Side-chain replacements in an antibody Fv modelled against a sulfur relay protein

The target is a TusE/DsrC/DsvC family sulfur relay protein from Desulfobacter, or possibly one domain of it. Its site centres on a largely acidic helical stretch, flanked by a patch containing aromatic residues and by a lysine-bearing loop. All structures and binding effects described here are inferred by computation rather than observed.

Target sequence: MATLEFNGKTFEIDEDGFLLDYNMYNEEWVKYVQTQEGIDEMTDEHWKLVEVLQDYYEKNGIAPMVRVLSKLTKFKLKHIYELFPSGPGKGACKMAGLPKPTGCV

Starting Fv: VH: QVQLVESGPALVKPTQTLTLTCSFSGFNMSFFGIAISWIRQPPGKALEWLALISYDDDKIYSSSLKTRLTISKDTSKSQVVLTMTNMDPVDTATYYCARARAYTESSPPNFHLWGRGTLVTVSS VL: QPVLTQPPSASGTPGQRVTISCSGSSSNIGAYTVSWYQQVPGTAPKLLIYGNYLWSSGVPDRFSGSKSATSASLAISGLQSEDEADYYCAAVDVSLGNAVVFGGGTKLTVL

Co-folded model of the target and the binder:
């Protein structure tokens, strides 16, 4: 169990840098992951990925499998990597505040 | 389970003040990008947006109705409250609360989750 | 009078393509993205399209959105009987203090 400080906010994270508490998701967490991903500006497509992931997690208690995420968003995996260079798991799921997903590795 | 439930239905007399409560569950109103809005629909008429309150307590009102509207939230009770003064028979409508996610200054609200609606009748 | 103008009605036969227009101004559709809502009579509205062209969860590919200048369009290809509903466009209007504005709605009839 580790802690991360960014712009005056403290986050509790796992060994791989995922939030331990989904309800700690906030604007500074998004900014932090933006810096890690090299995302200068969040676009509607970035937000669509985050929103779909959050909605799925809230309904199901787990992250969607990558194929399910691709179907729900209608984004091909290649496009998801264009938006989040670290991919759907280490990029998009992390930004969405989800715990480490088993299906995104 | 994420849901929104409007209080009511309500019967209000002309000139009275309407108070509607949107009770929500399955999410935290302080969650970044969350916004709750009230939208109404008179019978057989179009949707009309009324007000929005965001996770950071920013508020926006319909320009034509802003002098009659107040929106507030109580995060501890998981509620958003709309107050509308000086009710008139033309205000008879179904009133909905709806949720937007990822609402920011540069990302407009997209209402992806709606309550079932509540009928408000203003009888003269 | 709605800030966003839609035709009050549209119709088509099963299998056809129909298009519903939404006319705005530089202060709304020209400044921000458009969303589209479907409302089956007696039910709450459902988000179909946002960000001009992005599908909401569970929306079939035969729905598509686009925007050009100050106008937006919703197209429904392969029209089906369950598509019979009211359709509303929505946008933010900067001249109204960033208020959300809905179009007047279009009643789609499937013949």
């Amino acid at each position: 169990m580790a802690t991360l400080e960014f712009n005056g906010k403290t986050f509790e994270i796992d060994e791989d840098g995922f939030l331990l508490d989904y309800n700690m998701y906030n604007e500074e967490w998004v900014k932090y992951v933006q810096t890690q991903e090299g995302i200068d500006e969040m676009t509607d497509e970035h937000w669509k990925l985050v929103e779909v992931l959050q909605d799925y997690y809230e309904k199901n208690g787990i992250a969607p499998m990558v194929r399910v995420l691709s179907k729900l968003t209608k984004f091909k995996l290649k496009h998801i990597y264009e938006l989040f260079p670290s991919g759907p798991g280490k990029g998009a799921c992390k930004m969405a505040g989800l715990p480490k997903p088993t299906g995104c590795v | 389970q994420v849901q929104l439930v409007e209080s009511g239905p309500a019967l209000v007399k002309p000139t009275q003040t309407l108070t509607l409560t949107c009770s929500f569950s399955g999410f935290n109103m302080s969650f970044f990008g969350i916004a709750i809005s009230w939208i109404r629909q008179p019978p057989g008429k179009a949707l009309e947006w009324l007000a929005l309150i965001s996770y950071d307590d920013d508020k926006i009102y319909s320009s034509s109705l802003k002098t009659r509207l107040t929106i507030s939230k109580d995060t501890s009770k998981s509620q958003v409250v709309l107050t509308m003064t000086n009710m008139d028979p033309v205000d008879t409508a179904t009133y909905y609360c709806a949720r937007a996610r990822a609402y920011t200054e540069s990302s407009p609200p997209n209402f992806h989750l709606w309550g079932r609606g509540t009928l408000v009748t203003v009888s003269s | 009078q709605p800030v966003l103008t839609q035709p009050p009605s549209a119709s088509g036969t099963p299998g056809q393509r129909v298009t519903i227009s939404c006319s705005g101004s530089s202060s709304n559709i020209g400044a921000y993205t458009v969303s589209w809502y479907q409302q089956v009579p007696g039910t709450a509205p459902k988000l179909l399209i946002y960000g001009n062209y992005l599908w909401s969860s569970g929306v079939p590919d035969r729905f598509s959105g686009s925007k050009s200048a100050t106008s937006a369009s919703l197209a429904i290809s392969g029209l089906q009987s369950e598509d019979e509903a009211d359709y509303y466009c929505a946008a933010v209007d900067v001249s109204l203090g960033n208020a959300v504005v809905f179009g007047g709605g279009t009643k789609l009839t499937v013949l």

Binder residues carry the prefix H: or L: for the heavy or light chain, and target residues have no prefix. Numbering is sequential along each chain and follows no antibody scheme.

In the starting model, CDR-H1 lies against the patch around Tyr22 and Tyr25, while H:Arg99 and H:Arg101 of CDR-H3 form salt bridges with Asp55 and Glu58 on the helix. CDR-L2 and the adjoining framework meet Asp44, Glu45, Lys48, Lys74 and Phe75. Each step modifies the best design so far and is compared with it.

Step 1. The replacements are H:Ser54 to Tyr in CDR-H2, H:Pro108 to Phe in CDR-H3 and L:Tyr32 to Glu in CDR-L1, where none of the original residues touches the target consistently. Together they are predicted to strengthen binding, and all three are carried forward. The new side chains also lack steady contacts, but the pose shifts. H:Tyr103 now hydrogen-bonds to Tyr25 and packs against Tyr25 and Val50, while the salt bridges to Asp55 and the contact between L:Tyr50 and Lys48 are lost. The benefit appears indirect and cannot be assigned to any one replacement.

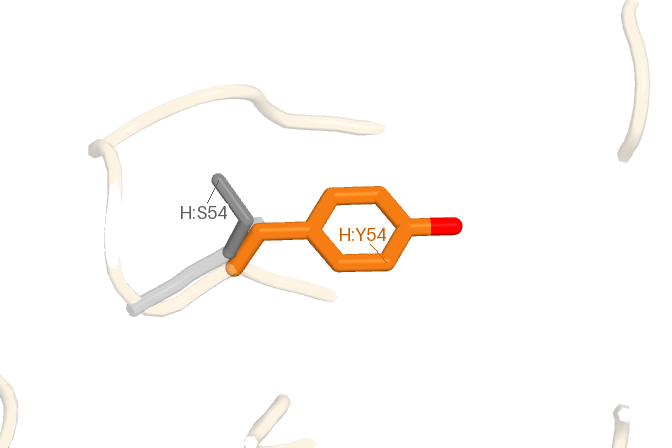
H:Ser54 to Tyr, with the old side chain in gray and the new one in orange; target residues, blue in the close-ups, are too distant to appear here. The close-ups each come from a single predicted structure, whose polar contacts are dashed; the discussion ignores those that don't recur across predictions.

Step 2. H:Pro109, a CDR-H3 residue without steady target contact, changes to Ala. This variant outperforms by a wide margin in silico and becomes the best design so far. The alanine makes no steady contact either, yet the pose moves again: H:Arg99 and H:Arg101 regain Asp55, and H:Phe31 packs against Gln54. In exchange, H:Phe32 leaves Trp47, H:Tyr103 leaves Val50, and H:Ser106 loses a hydrogen bond to Asp44. Removing the proline's backbone constraint may let the loop present its arginines more favorably to the acidic helix.

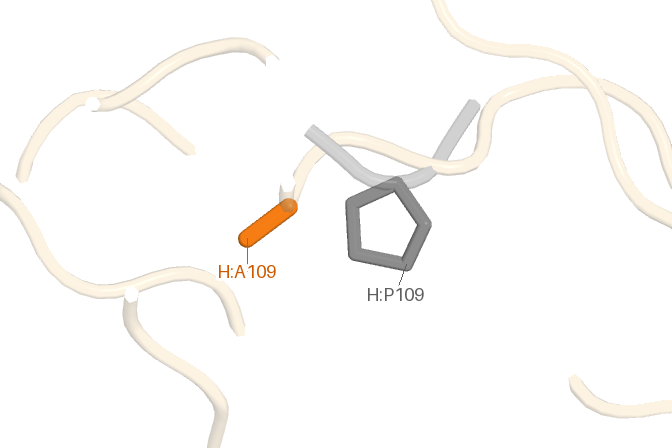
H:Pro109 to Ala, with no target residue near enough to draw.

Step 3. This step combines H:Gly26 to Ala, H:Phe27 to Tyr and H:Arg101 to Gln. The first two residues, in CDR-H1, only graze Glu58, whereas the arginine packs against Glu51 and Gln54, hydrogen-bonds to Gln54 and forms salt bridges with Asp55 and Glu58. Binding is predicted to weaken greatly, and the set is discarded. No reliable pose emerges. Neutral glutamine cannot form salt bridges, a plausible cause, although the other replacements may contribute.

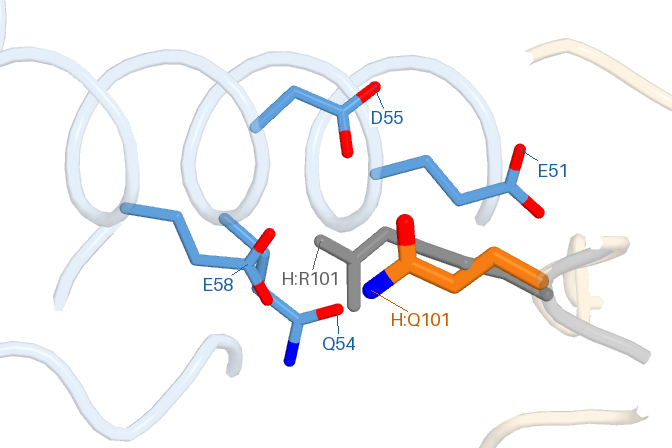
H:Arg101 to Gln, overlaid on the earlier pose beside Glu51, Gln54, Asp55 and Glu58.

Step 4. The replacements are H:Phe27 to Val, H:Phe32 to Tyr and L:Tyr50 to Glu. H:Phe27 brushes Glu58, H:Phe32 rests on Tyr25, Asn26 and Glu27, and the framework residue L:Tyr50 lies against Lys48. The combination underperforms severely in silico and is dropped. Its placement is too uncertain for contacts to be read. Glutamate might pair with Lys48, but it also removes a ring and brings negative charge toward an acidic helix; its share of the loss is unresolved.

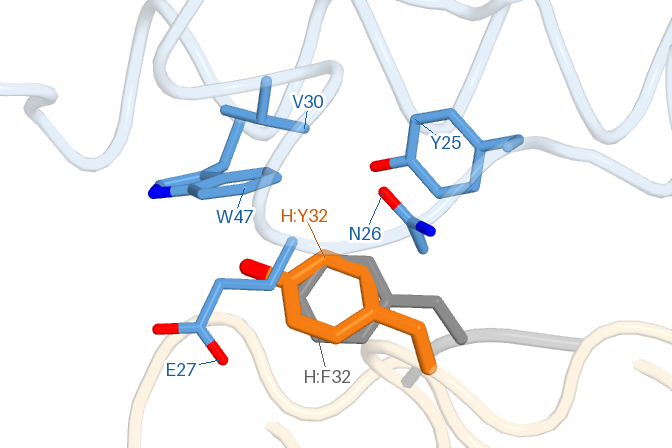
H:Phe32 to Tyr, shown with Tyr25, Asn26, Glu27, Val30 and Trp47.

Step 5. H:Met29, in CDR-H1 but without steady target contact, changes to Leu. Predicted binding is essentially unchanged, and methionine stays. Leucine likewise remains off the interface, so exchanging these similarly sized hydrophobic residues probably matters little.

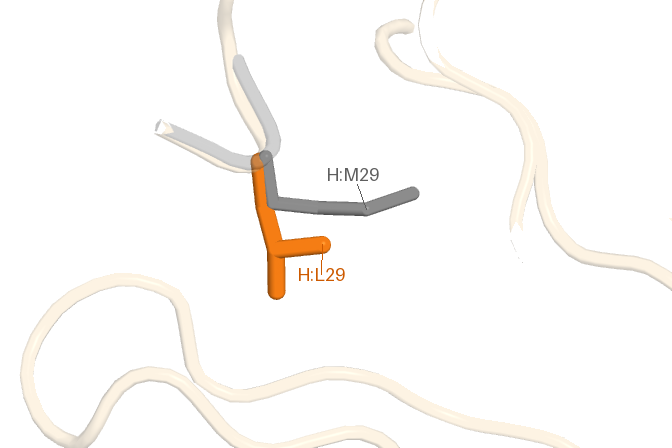
H:Met29 to Leu, with no target residue within drawing range.

Step 6. H:Tyr103 changes to Val. This CDR-H3 tyrosine hydrogen-bonds to Tyr25 and Gln54 and packs against Tyr25, Trp47 and Glu51. The replacement is predicted to weaken binding and is not kept. Valine retains only the Trp47 contact, and H:Arg101 no longer packs against Gln54. A short aliphatic side chain seems unable to span the aromatic patch and the helix, and it has no hydroxyl for hydrogen bonding.

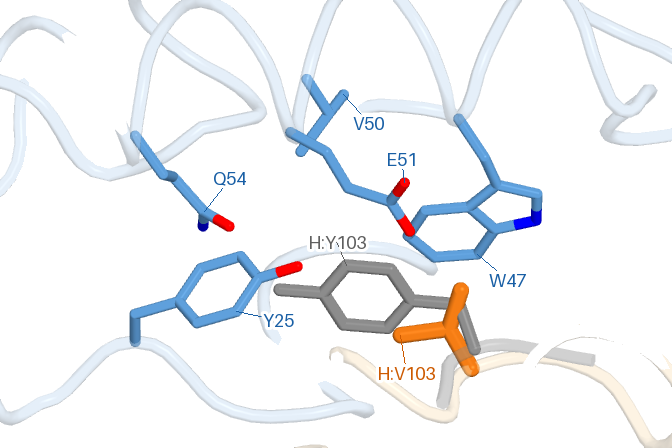
H:Tyr103 to Val, shown with Tyr25, Trp47, Val50, Glu51 and Gln54.

Step 7. L:Tyr50, whose side chain lies against Lys48, changes to Gln. In silico the variant underperforms, so tyrosine is retained. Glutamine only skims Lys48 and Glu51, and the pose shifts. H:Phe32 and H:Thr104 gain contact with Trp47, and H:Ser107 hydrogen-bonds to Glu51. However, H:Val2 leaves Glu58, H:Phe31 leaves Gln54, and the salt bridge between H:Arg99 and Asp55 breaks. A ring against the lysine's long side chain may help to seat the whole Fv.

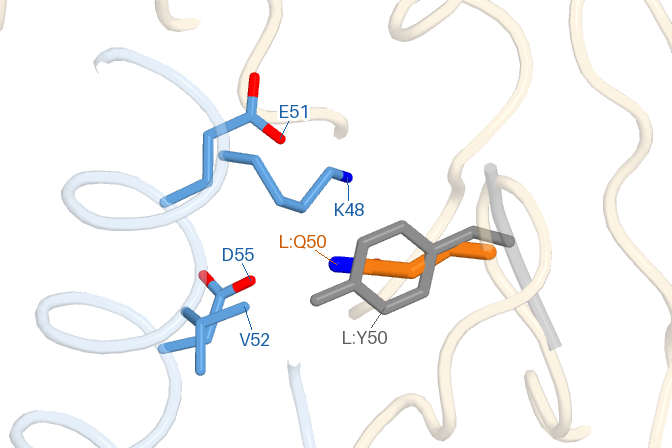
L:Tyr50 to Gln near Lys48, Glu51, Val52 and Asp55, with the earlier binder overlaid on the new pose.

Step 8. Within CDR-H1, H:Gly26 changes to Ala, H:Phe31 to Leu and H:Phe32 to Tyr. The glycine grazes Glu58, H:Phe31 covers Tyr22, Asn23, Tyr25 and Gln54, and H:Phe32 meets Tyr25, Asn26 and Glu27. The variant performs about equally in silico and is not adopted. Alanine and tyrosine preserve their predecessors' contacts, leucine gives up only Gln54, and H:Asn28 gains a hydrogen bond to Asn23. Small gains and losses may cancel.

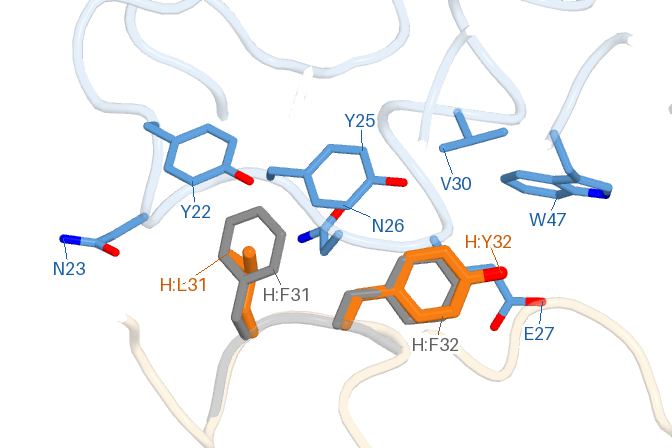
H:Phe31 to Leu and H:Phe32 to Tyr, shown with Tyr22, Asn23, Tyr25, Asn26 and Glu27.

Step 9. H:Phe31, which packs against Tyr22, Asn23, Tyr25 and Gln54, changes to Met. Weaker binding is predicted, and phenylalanine remains. Methionine reaches the tyrosines but loses Asn23 and Gln54. Its slender, flexible chain probably covers this patch less fully than the ring does.

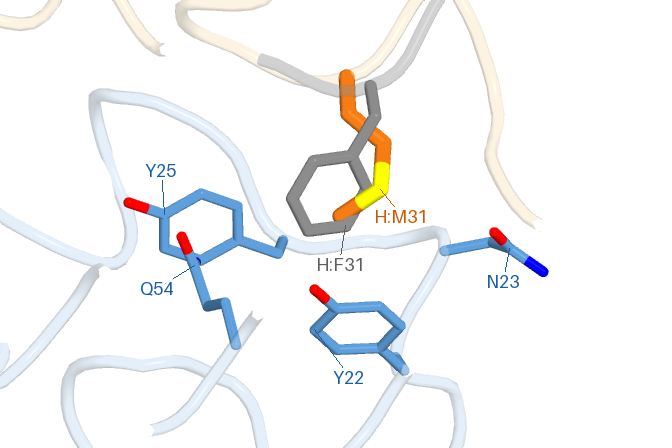
H:Phe31 to Met, shown with Tyr22, Asn23, Tyr25 and Gln54.

Step 10. H:Asp58, a CDR-H2 residue with no consistent target contact, changes to Ser. The replacement is predicted to strengthen binding and joins the best design so far. Serine makes no steady contact either, so the contacts do not explain the gain. Removing a negative charge may reduce long-range repulsion from the acidic target.

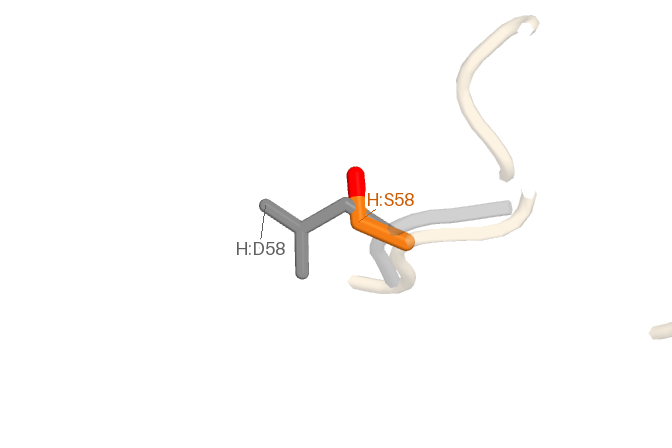
H:Asp58 to Ser, with no target residue close enough to appear.

Step 11. The replacements are H:Phe27 to Glu, H:Tyr103 to Leu and L:Trp55 to Arg. H:Phe27 lightly touches Glu58, and H:Tyr103 engages Tyr25, Trp47, Glu51 and Gln54. L:Trp55, in CDR-L2, packs against Lys74 and has a backbone hydrogen bond with Lys48. The set falls far behind in silico and is rejected. The model yields no dependable pose. Each replacement is a possible liability: glutamate sits near Glu58, arginine sits near lysines, and leucine lacks the tyrosine's ring and hydroxyl.

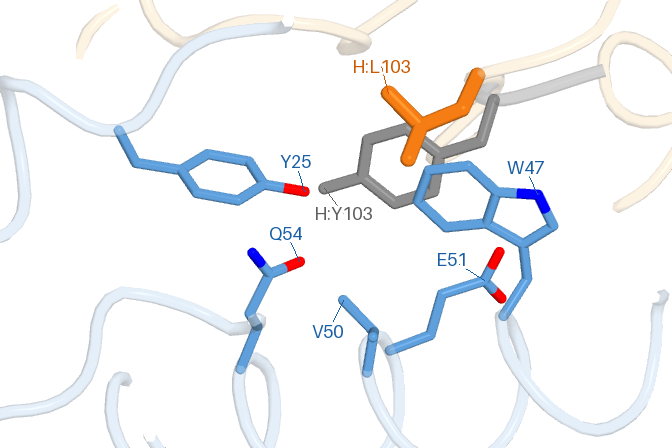
H:Tyr103 to Leu, overlaid on the earlier pose beside Tyr25, Trp47, Val50, Glu51 and Gln54.

Step 12. H:Phe108, introduced in step 1 and lacking steady target contact, changes to Trp. The variant underperforms in silico, and phenylalanine is kept. Tryptophan also stays off the target, leaving the loss unexplained by contacts. The larger ring may disturb the shape of CDR-H3.

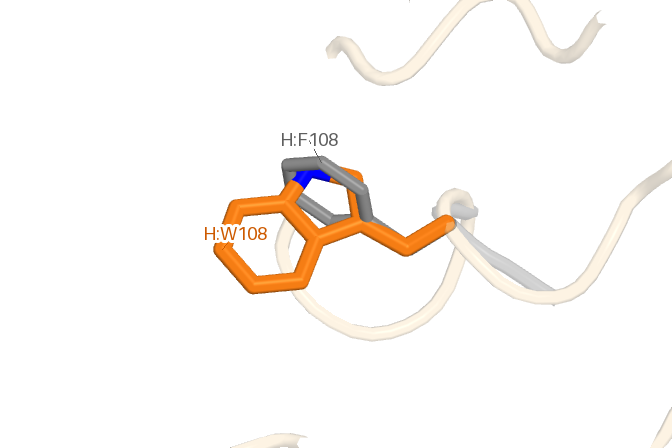
H:Phe108 to Trp, with no target residue near enough to show.

Step 13. H:Arg101 changes to Tyr, L:Asn52 to Asp and L:Trp55 to His. The arginine engages Glu51, Gln54, Asp55 and Glu58, the CDR-L2 asparagine has no steady partner, and the tryptophan meets Lys48 and Lys74. A large weakening of binding is predicted, and none is carried forward. Histidine preserves the tryptophan's contacts, and aspartate stays off the target. Tyrosine still packs against Glu51 and Gln54 and hydrogen-bonds to Glu58 and the Asp55 backbone, but the salt bridges and the hydrogen bond to Gln54 disappear. Lost charge pairing is the likeliest cause, though it is not isolated.

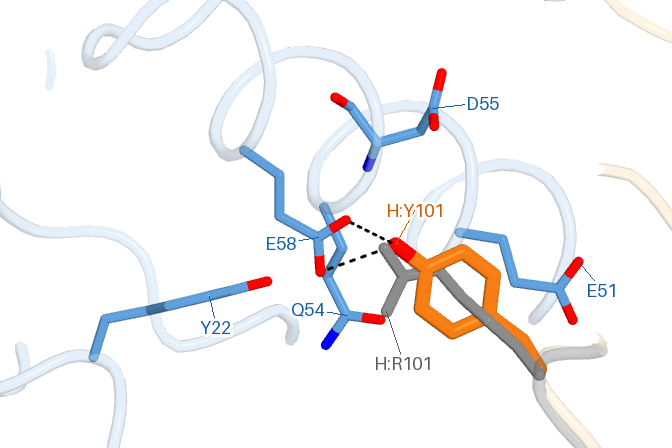
H:Arg101 to Tyr, shown with Tyr22, Glu51, Gln54, Asp55 and Glu58.

Step 14. This step combines H:Phe31 to Tyr, H:Arg101 to Phe and L:Ser57 to Ala. H:Phe31 covers Tyr22, Asn23, Tyr25 and Gln54, H:Arg101 engages the helix from Glu51 to Glu58, and L:Ser57 in CDR-L2 brushes Val52 and Leu72. The variant greatly underperforms in silico and is set aside. The new tyrosine hydrogen-bonds to Asn23 but loses Tyr25 and Gln54, the alanine grazes only Leu72, and H:Phe32 gains Val30. Phenylalanine at H:101 keeps the packing against Glu51 and Gln54 but none of the polar bonds. This again suggests that packing cannot substitute for charge there, although the change at H:31 may also cost.

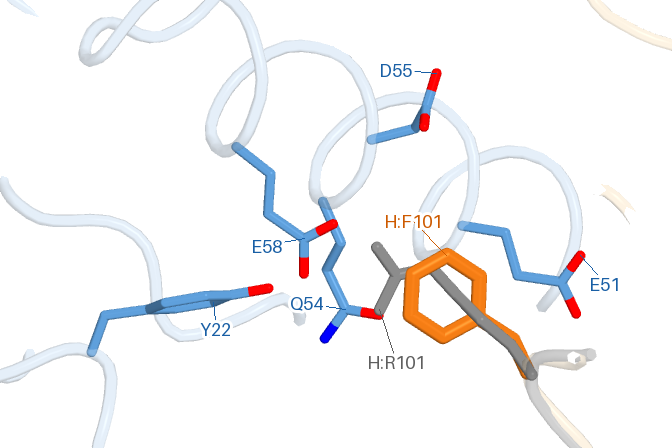
H:Arg101 to Phe, shown with Tyr22, Glu51, Gln54, Asp55 and Glu58.

Step 15. H:Phe32, which rests on Tyr25, Asn26 and Glu27, changes to Ile. Binding is predicted to weaken sharply, so the replacement is dropped. Isoleucine touches the same residues, but H:Tyr103 loses its hydrogen bond to Tyr25. A flat ring may fit this surface, and support the neighboring bond, in a way that a branched chain cannot.

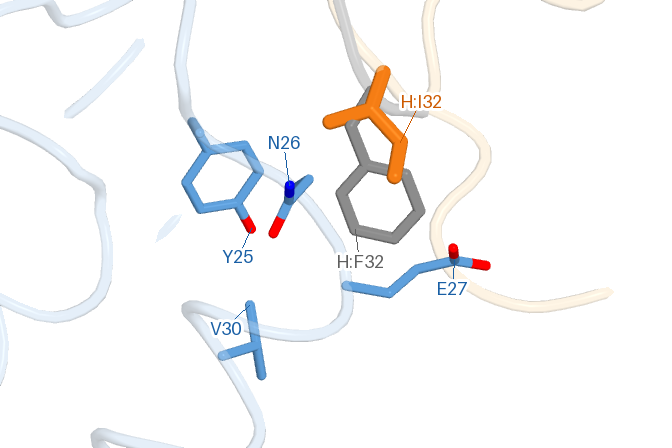
H:Phe32 to Ile, shown with Tyr25, Asn26, Glu27 and Val30.

Step 16. H:Phe32, again starting from its contacts with Tyr25, Asn26 and Glu27, changes to Tyr. The two designs are about level in silico, and phenylalanine stays. Tyrosine keeps the same contacts, suggesting that the ring matters and the hydroxyl adds little. The loss in step 4 therefore probably involves the other replacements made there.

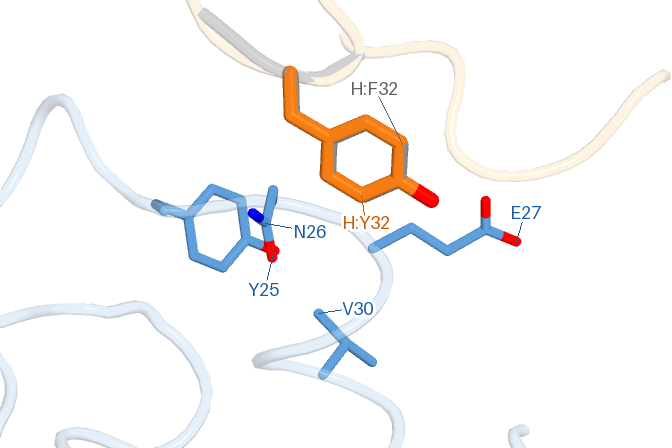
H:Phe32 to Tyr, shown with Tyr25, Asn26, Glu27 and Val30.

The best design overall is that of step 10, which carries H:Ser54 to Tyr, H:Asp58 to Ser, H:Pro108 to Phe, H:Pro109 to Ala and L:Tyr32 to Glu. It far outperforms the starting Fv in silico and has a confidently modelled interface, although none of these replacements touches the target steadily.

Final Fv: VH: QVQLVESGPALVKPTQTLTLTCSFSGFNMSFFGIAISWIRQPPGKALEWLALIYYDDSKIYSSSLKTRLTISKDTSKSQVVLTMTNMDPVDTATYYCARARAYTESSFANFHLWGRGTLVTVSS VL: QPVLTQPPSASGTPGQRVTISCSGSSSNIGAETVSWYQQVPGTAPKLLIYGNYLWSSGVPDRFSGSKSATSASLAISGLQSEDEADYYCAAVDVSLGNAVVFGGGTKLTVL

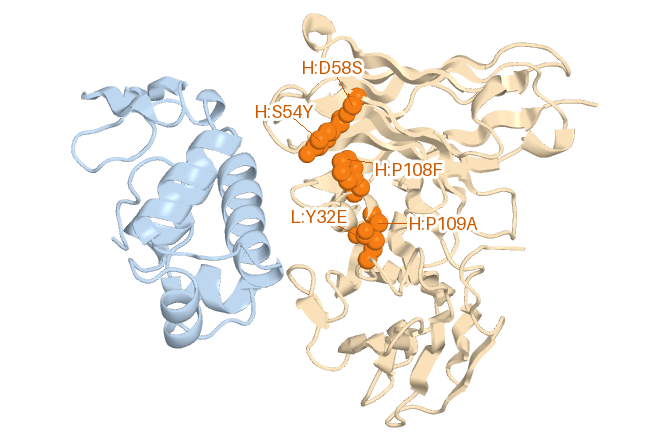
The final complex, with the target in pale blue, the binder in pale orange and the side chains that differ from the start as orange spheres.

Against this target, the predictions favor positive charge facing Asp55 and Glu58, supplied by H:Arg99 and H:Arg101, with H:His112 also hydrogen-bonding to Asp55. Around Tyr25 they favor rings: tyrosine at H:103, phenylalanine or tyrosine at H:32, and phenylalanine at H:31, where leucine is tolerated in one combination. On the light chain, they favor tyrosine at L:50 against Lys48. The modelled interface also retains L:Leu54 against Asp44 and Lys48, and L:Trp55, L:Val59 and L:Asp61 around Lys74, the last forming a salt bridge. Away from the interface, alanine at H:109 and serine at H:58 are preferred.

The predictions disfavor isoleucine at H:32, methionine at H:31, valine at H:103, glutamine at L:50 and tryptophan at H:108. Every variant that replaces H:Arg101, H:Phe27 or L:Trp55 also fares far worse, but always alongside other replacements, so the case for preserving each is less direct.